# Designing a nanobody against a Nakamurella alba protein

The target is a helicase-associated domain-containing protein from Nakamurella alba.

Target sequence: MPAEIAVDDDRRPPGRGSWGFQVQEAHWQQRLEAVASFRAKQDRWPRSAPPAPFEERQLGQWLGTQRRDLRTRALLDHRKRQLDRLLPGWRPL

Starting nanobody, numbered sequentially along the chain: QVQLVESGGGLVQAGDSLTLSCAASGRTYRIFLMGWFRQHPGKEREFVASILLLSDSTYYADSVKGRFTISRDDVKNMVYLQMNSLKPEDTAVYYCAAGDQFRPSTDPEEYKYWGQGTQVTVSS

Structure prediction before any mutation:
């Protein structure tokens, strides 16, 4: 519980300023939109394993990471809201 | 498919208020942008308002700014157009529309799904 020292309280990646956080958020949102577009076109979630194509597997693995992060309370609240809005039904059962 | 059904149109007097509703159903995970257009007799459909479903960011035509408000209810899959201070020039058929893009648009061709329209008539 390292709340006593100011150093390791930063939720941002080490060695990055607000510019780096904004770039990471933009990349995260691009992946969110890609999953939403996949679902809109294919009427299913992207698969994370073969025989699915490589690009589909990247989306499926990304979505799996969000589900794990939800279960482990590692998912930022604003990301949870965006997932709920763009990917209704995304949450693990 | 996505179905859109408008309601709330009617005949009102100048200065009155009216709320239009649009219910979205079906494969609503296909849409990321919703808006309202209107069509005056003998004219093309023109943009009224839009809302981005991710951010709730709203956009308005200049002719309705300050008088009309677009809003939505995520749980009910509803979009609303609150119309205040109505004028005879607002008389038109109002259409709900939905698109699959993540950026706002005033171009009707960028909206893939359309309702049947609801008539709004504003008398002097």

Every structure and outcome here is computed, and none has been confirmed by experiment.

## The aromatic side chains of CDR1 and CDR3

Q: Is F32P, in the binder's CDR1, predicted to be tolerated without loss of affinity?

A: No, predicted affinity falls sharply. Phe32 rests against the target's helical residues Ala36 and Leu86, whereas the proline variant has no reliable pose. Proline removes the broad ring and restricts the backbone, and either could be responsible.

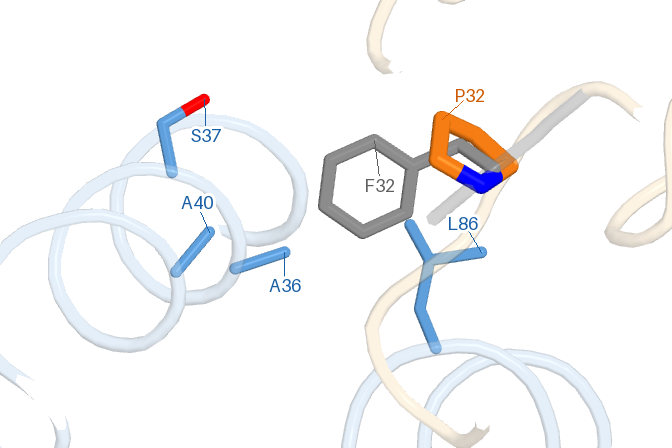
F32P overlaid on the earlier pose, with the old side chain gray, the new one orange and the target's Ala36, Ser37, Ala40 and Leu86 blue. Throughout, dashed lines are the polar contacts of just the one model drawn; some don't hold up in repeat predictions, and the text doesn't count them.

Q: Would Y29R, also in CDR1, help or hurt the modelled interaction?

A: Hurt, and badly. Tyr29 lies against the target's Arg39, Ala40 and Pro88 and hydrogen-bonds to Asp43. With arginine, the binder cannot be placed confidently. Arginine could in principle pair with Asp43, but probably cannot replace the ring's packing.

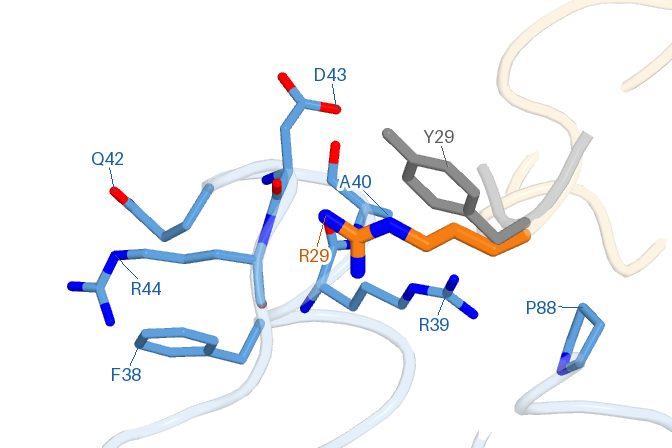
Y29R overlaid on the earlier pose, near the target's Arg39, Ala40, Asp43 and Pro88.

Q: Gain, loss or no change in predicted affinity from F102S, in CDR3?

A: A large loss. Phe102 packs against the target's Glu33 and Leu86, and no dependable complex emerges with serine. A small polar side chain presumably leaves that surface uncovered.

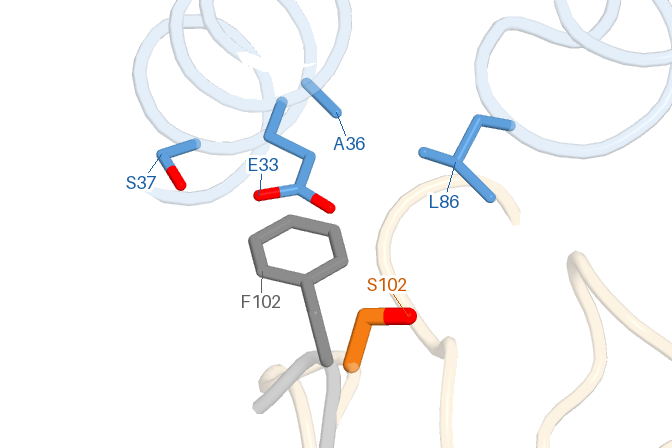
F102S overlaid on the earlier pose, beside the target's Glu33, Ala36 and Leu86.

## Around the target's Leu86, Arg85 and Asp43

Q: Is the modelled interaction likely to be reinforced by L53I, in CDR2?

A: Yes, likely reinforced, and this becomes the best design so far. Leu53 only grazes the target's Arg85, while Ile53 packs against Leu86. The binder's Phe32 also gains contact with Ala40. Isoleucine is just as hydrophobic but branches closer to the backbone, a shape that seems to fit better here.

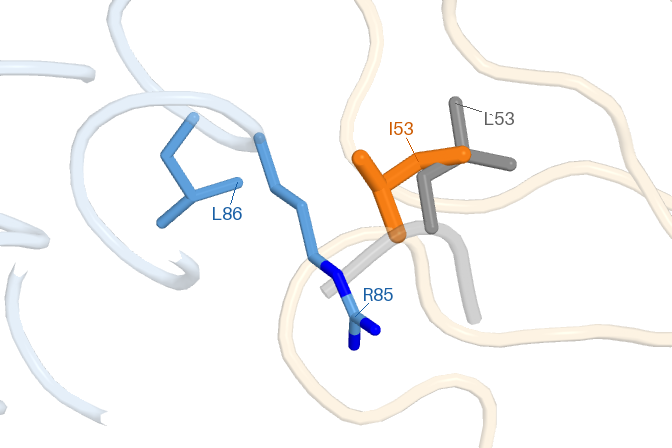
L53I beside the target's Arg85 and Leu86.

Q: How does F102E, in CDR3, compare with the best design so far in predicted affinity?

A: It falls far short. Phe102 now covers the target's Ala36 as well as Glu33 and Leu86, but the glutamate candidate yields no trustworthy pose. It would put a charge on a largely nonpolar patch, where Glu33 may also repel it.

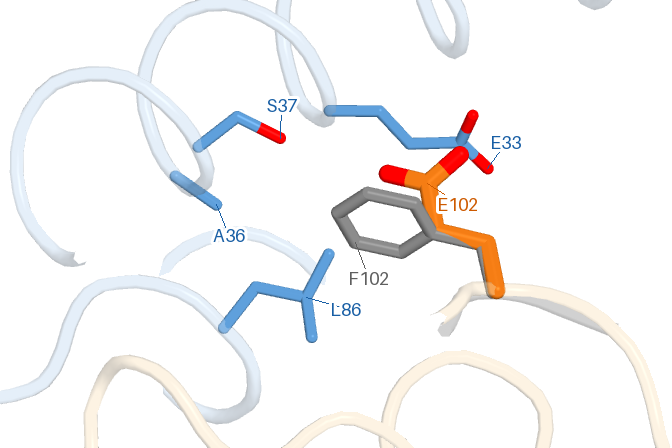
F102E overlaid on the earlier pose, facing the target's Glu33, Ala36 and Leu86.

Q: Should D56Y, in CDR2, be considered a predicted downgrade?

A: No, essentially a lateral move, and Asp56 stays. Its salt bridge with the target's Arg85 gives way to tyrosine packing on the same residue. The binder's framework Arg72 also no longer sits close to the like charge of Arg85. These changes may offset one another.

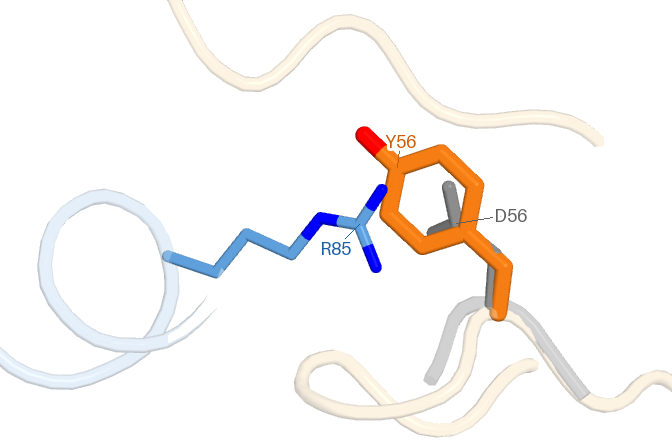
D56Y next to the target's Arg85.

Q: Is affinity expected to survive Y29K, in CDR1?

A: No, the predicted loss is large. Tyr29 packs on the target's Arg39, Ala40, Asp43 and Pro88 and hydrogen-bonds to Asp43, while lysine leaves the pose uncertain. As with arginine, a flexible, positively charged chain seems a poor stand-in for a flat ring.

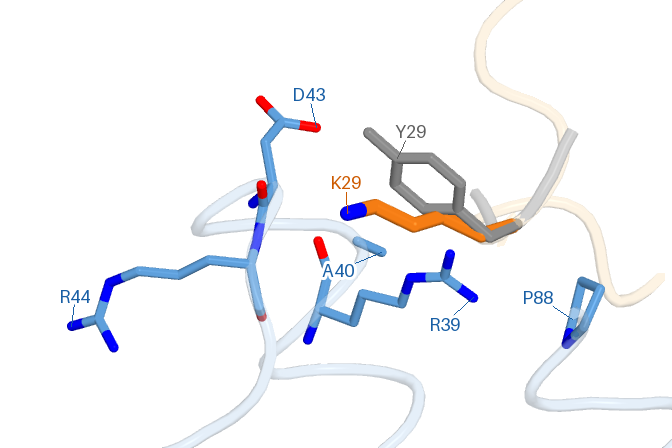
Y29K overlaid on the earlier pose, near the target's Arg39, Ala40, Asp43 and Pro88.

Q: Would I53E, in CDR2, be expected to help or hurt the interaction?

A: Hurt, severely. Ile53 sits against the target's Leu86, and the glutamate variant finds no convincing placement. Although Arg85 is nearby, the cost of shielding a charge from water against leucine probably outweighs any attraction.

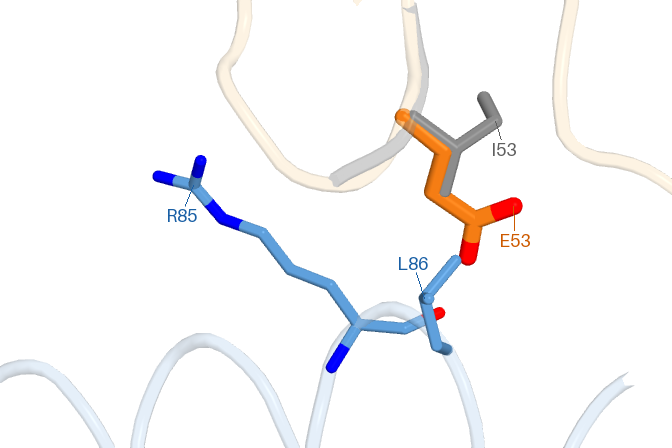
I53E overlaid on the earlier pose, beside the target's Arg85 and Leu86.

Q: Does F102W, in CDR3, bring a predicted gain, a loss or no change?

A: A heavy loss. Tryptophan is aromatic too, yet the modelled complex becomes unreliable. The space that Phe102 fills against the target's Glu33, Ala36 and Leu86 may be too tight for a double ring, which suggests that shape matters along with hydrophobicity.

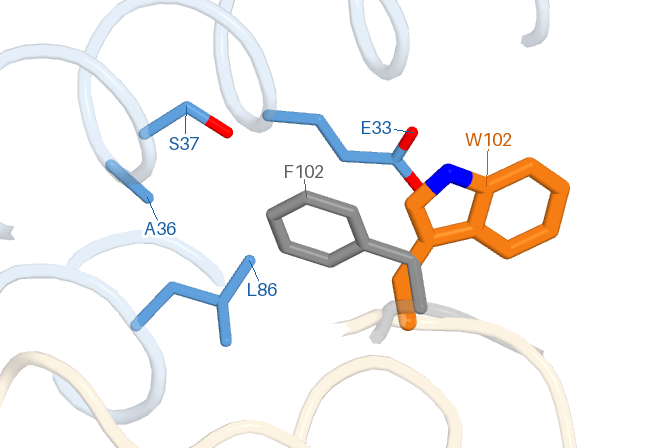
F102W overlaid on the earlier pose, by the target's Glu33, Ala36 and Leu86.

## The turn of CDR2

Q: Is S55N likely to reinforce the predicted interaction?

A: Yes, and L53I/S55N becomes the best design so far. Serine and asparagine alike only brush the target's Arg85. A backbone hydrogen bond to Arg85 moves from the binder's Leu54 to Ile53, and framework Asp74 loses its salt bridge with that arginine.

These contacts do not clearly explain the improvement. Asparagine often suits tight turns, so it may act through the shape of the loop.

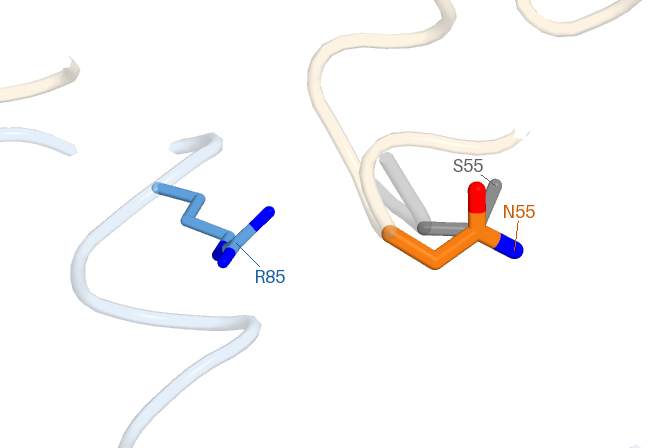
S55N near the target's Arg85.

Q: How does the neighboring substitution L54N compare with the best design so far?

A: Its predicted affinity is far lower. Leu54 packs on the target's Gln29, Gln82 and Leu86. Asn54 keeps only Leu86 of these and adds a hydrogen bond to Glu33. The binder's Asp74 regains its salt bridge with Arg85, but Ile53 loses its packing on Arg85 and Phe102 loses Ala36. The new polar bonds apparently cannot pay for the lost packing.

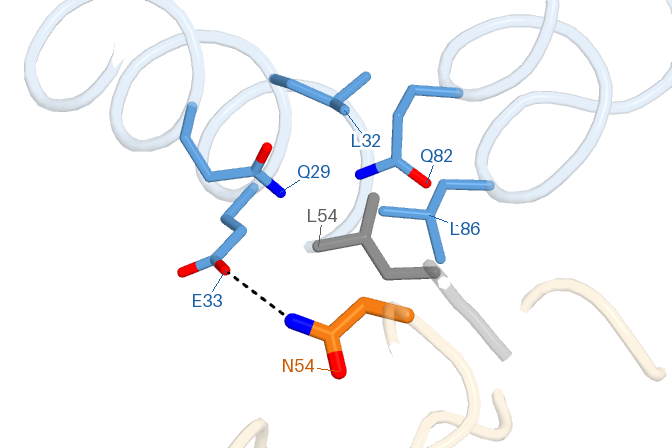
L54N among the target's Gln29, Leu32, Glu33, Gln82 and Leu86.

## CDR1 and the target's Ala40

Q: Do the predictions make Y29E a downgrade?

A: Yes, a steep one. Glutamate gives no credible pose, where Tyr29 spans the target's Arg39, Ala40, Asp43 and Pro88. Repulsion from Asp43 could contribute, but positive residues fare badly too, so losing the tyrosine itself is the likelier common cause.

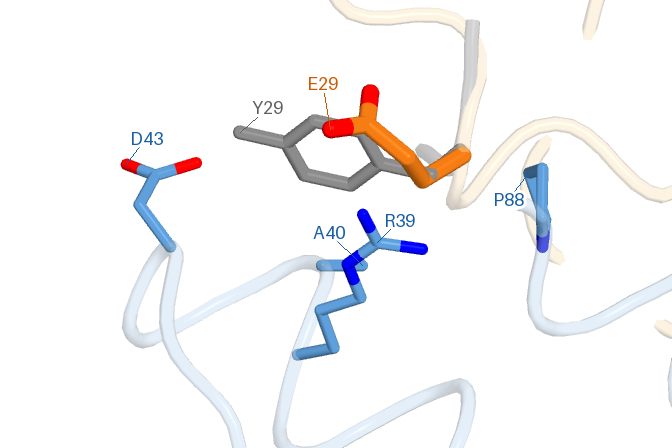
Y29E overlaid on the earlier pose, near the target's Arg39, Ala40, Asp43 and Pro88.

Q: Is Y29K predicted to be tolerated now that the binder carries Asn55?

A: No, predicted affinity again drops steeply, and the binder's position is unresolved. The change in CDR2 does not appear to lessen the need for Tyr29's packing around the target's Ala40 or its hydrogen bond to Asp43.

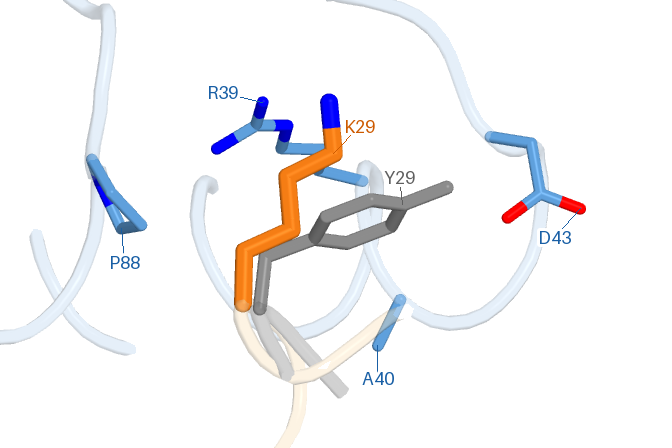
Y29K overlaid on the earlier pose, facing the target's Arg39, Ala40, Asp43 and Pro88.

Q: Would F32V help or hurt predicted binding?

A: Hurt, by a wide margin. Phe32 now reaches the target's Ala36 and Ala40, whereas valine touches only Ala40. The binder's Tyr29 loses its packing on Ala40 and Pro88, and Arg30 loses its packing on Ala40.

Arg30 gains contact with the target's Asp43 and a hydrogen bond to the Lys41 backbone, and Leu54 picks up Glu33, but these seem insufficient. Together with the proline result, this suggests that the large ring helps seat CDR1.

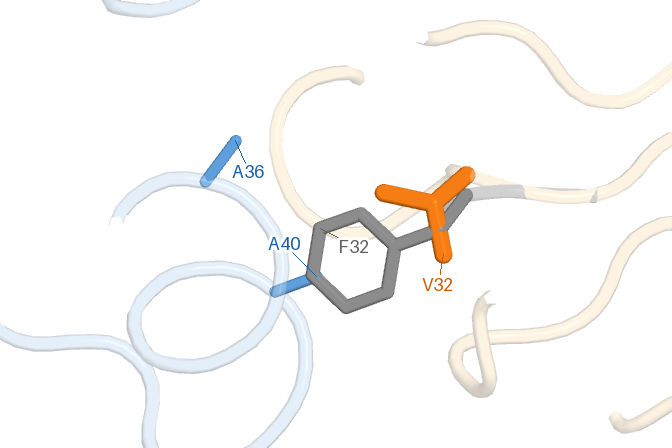
F32V by the target's Ala36 and Ala40, with the old binder overlaid on the new pose.

## Positions along CDR3 and CDR2

Q: Gain, loss or no change in computed affinity from E110K, in CDR3?

A: No real change, so Glu110 stays. Neither side chain makes lasting contact with the target, which probably explains why even a charge reversal matters so little.

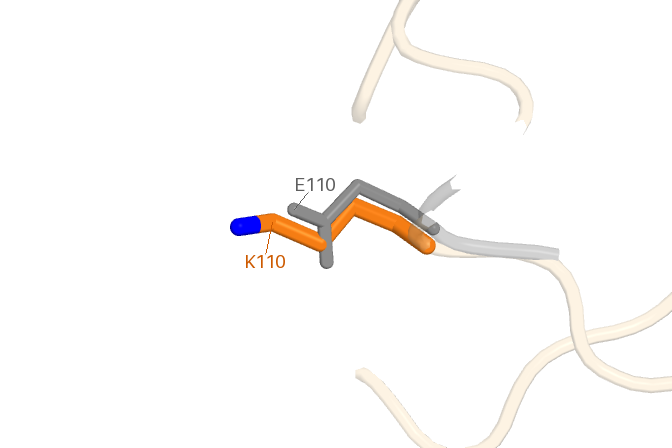
E110K, with no target residue close enough to draw.

Q: Is L54I, in CDR2, likely to strengthen the modelled interaction?

A: No, it is likely left as is, and Leu54 stays. Isoleucine packs on the same target residues, Gln29, Gln82 and Leu86, although the binder's Phe32 loses contact with Ala40. Set beside the asparagine result, this suggests that nonpolar bulk matters more here than exact branching.

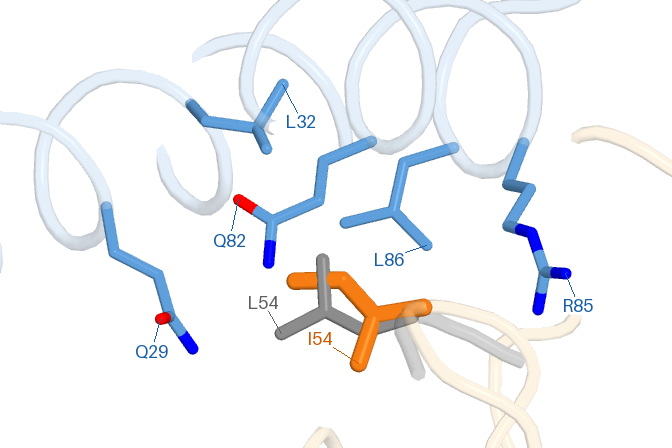
L54I among the target's Gln29, Leu32, Gln82, Arg85 and Leu86.

Q: Where does F102G, in CDR3, stand against the best design so far?

A: Far behind in predicted affinity. Glycine has no side chain to lay against the target's Glu33, Ala36 and Leu86, and no secure pose is found. It may also loosen the loop, but the serine result suggests that removing the ring is enough.

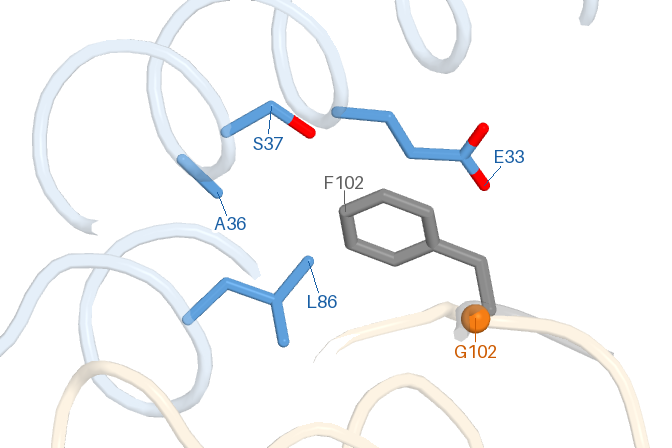
F102G overlaid on the earlier pose, beside the target's Glu33, Ala36 and Leu86.

Q: Should Q101S, in CDR3, be counted as a predicted downgrade?

A: No, it is about level, and Gln101 is kept. Despite adjoining Phe102, neither glutamine nor serine steadily engages the target, so there is probably little to gain or lose.

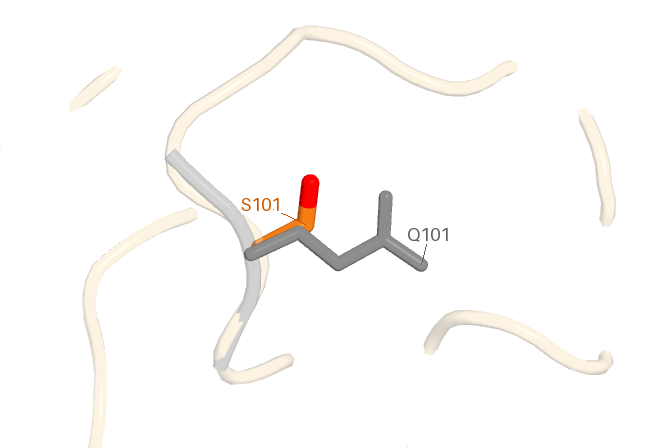
Q101S, with no target residue near enough to be shown.

## The whole complex

The best design overall carries L53I/S55N. It is predicted to bind better than the starting nanobody, with a confidently modelled interface.

Final sequence: QVQLVESGGGLVQAGDSLTLSCAASGRTYRIFLMGWFRQHPGKEREFVASILILNDSTYYADSVKGRFTISRDDVKNMVYLQMNSLKPEDTAVYYCAAGDQFRPSTDPEEYKYWGQGTQVTVSS

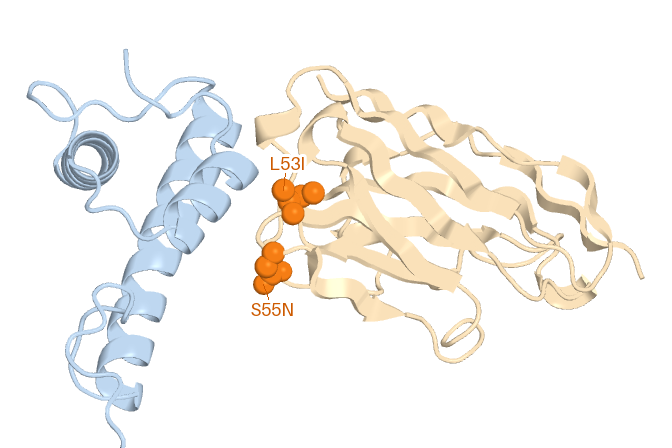
The final complex, with the target pale blue, the binder pale orange and the side chains changed by L53I/S55N as orange spheres.

## What this target wants from a binder

The predictions favor well-fitted aromatic and aliphatic side chains over the target's helical surface around Ala36, Ala40 and Leu86. In the binder, that means Tyr29 packing around Ala40 and hydrogen-bonding to Asp43, Phe32 covering Ala36 and Ala40, and Phe102 against Glu33, Ala36 and Leu86. In CDR2, they favor isoleucine at 53, leucine or isoleucine at 54, and asparagine over serine at 55, possibly for loop shape.

Charged pairs accompany this packing. The binder's Arg27 and Arg30 form modelled salt bridges with the target's Asp43, though neither is tested by substitution. The binder's Asp56 pairs with the target's Arg85, but tyrosine does about as well. Binder positions 101 and 110 make no steady contact and are indifferent to the changes tried.

The predictions argue against charge at binder positions 29, 53 and 102, polar asparagine at 54, smaller residues at 32 or 102, and the larger tryptophan at 102. At this site they favor preserving close packing over trading it for a possible salt bridge or hydrogen bond.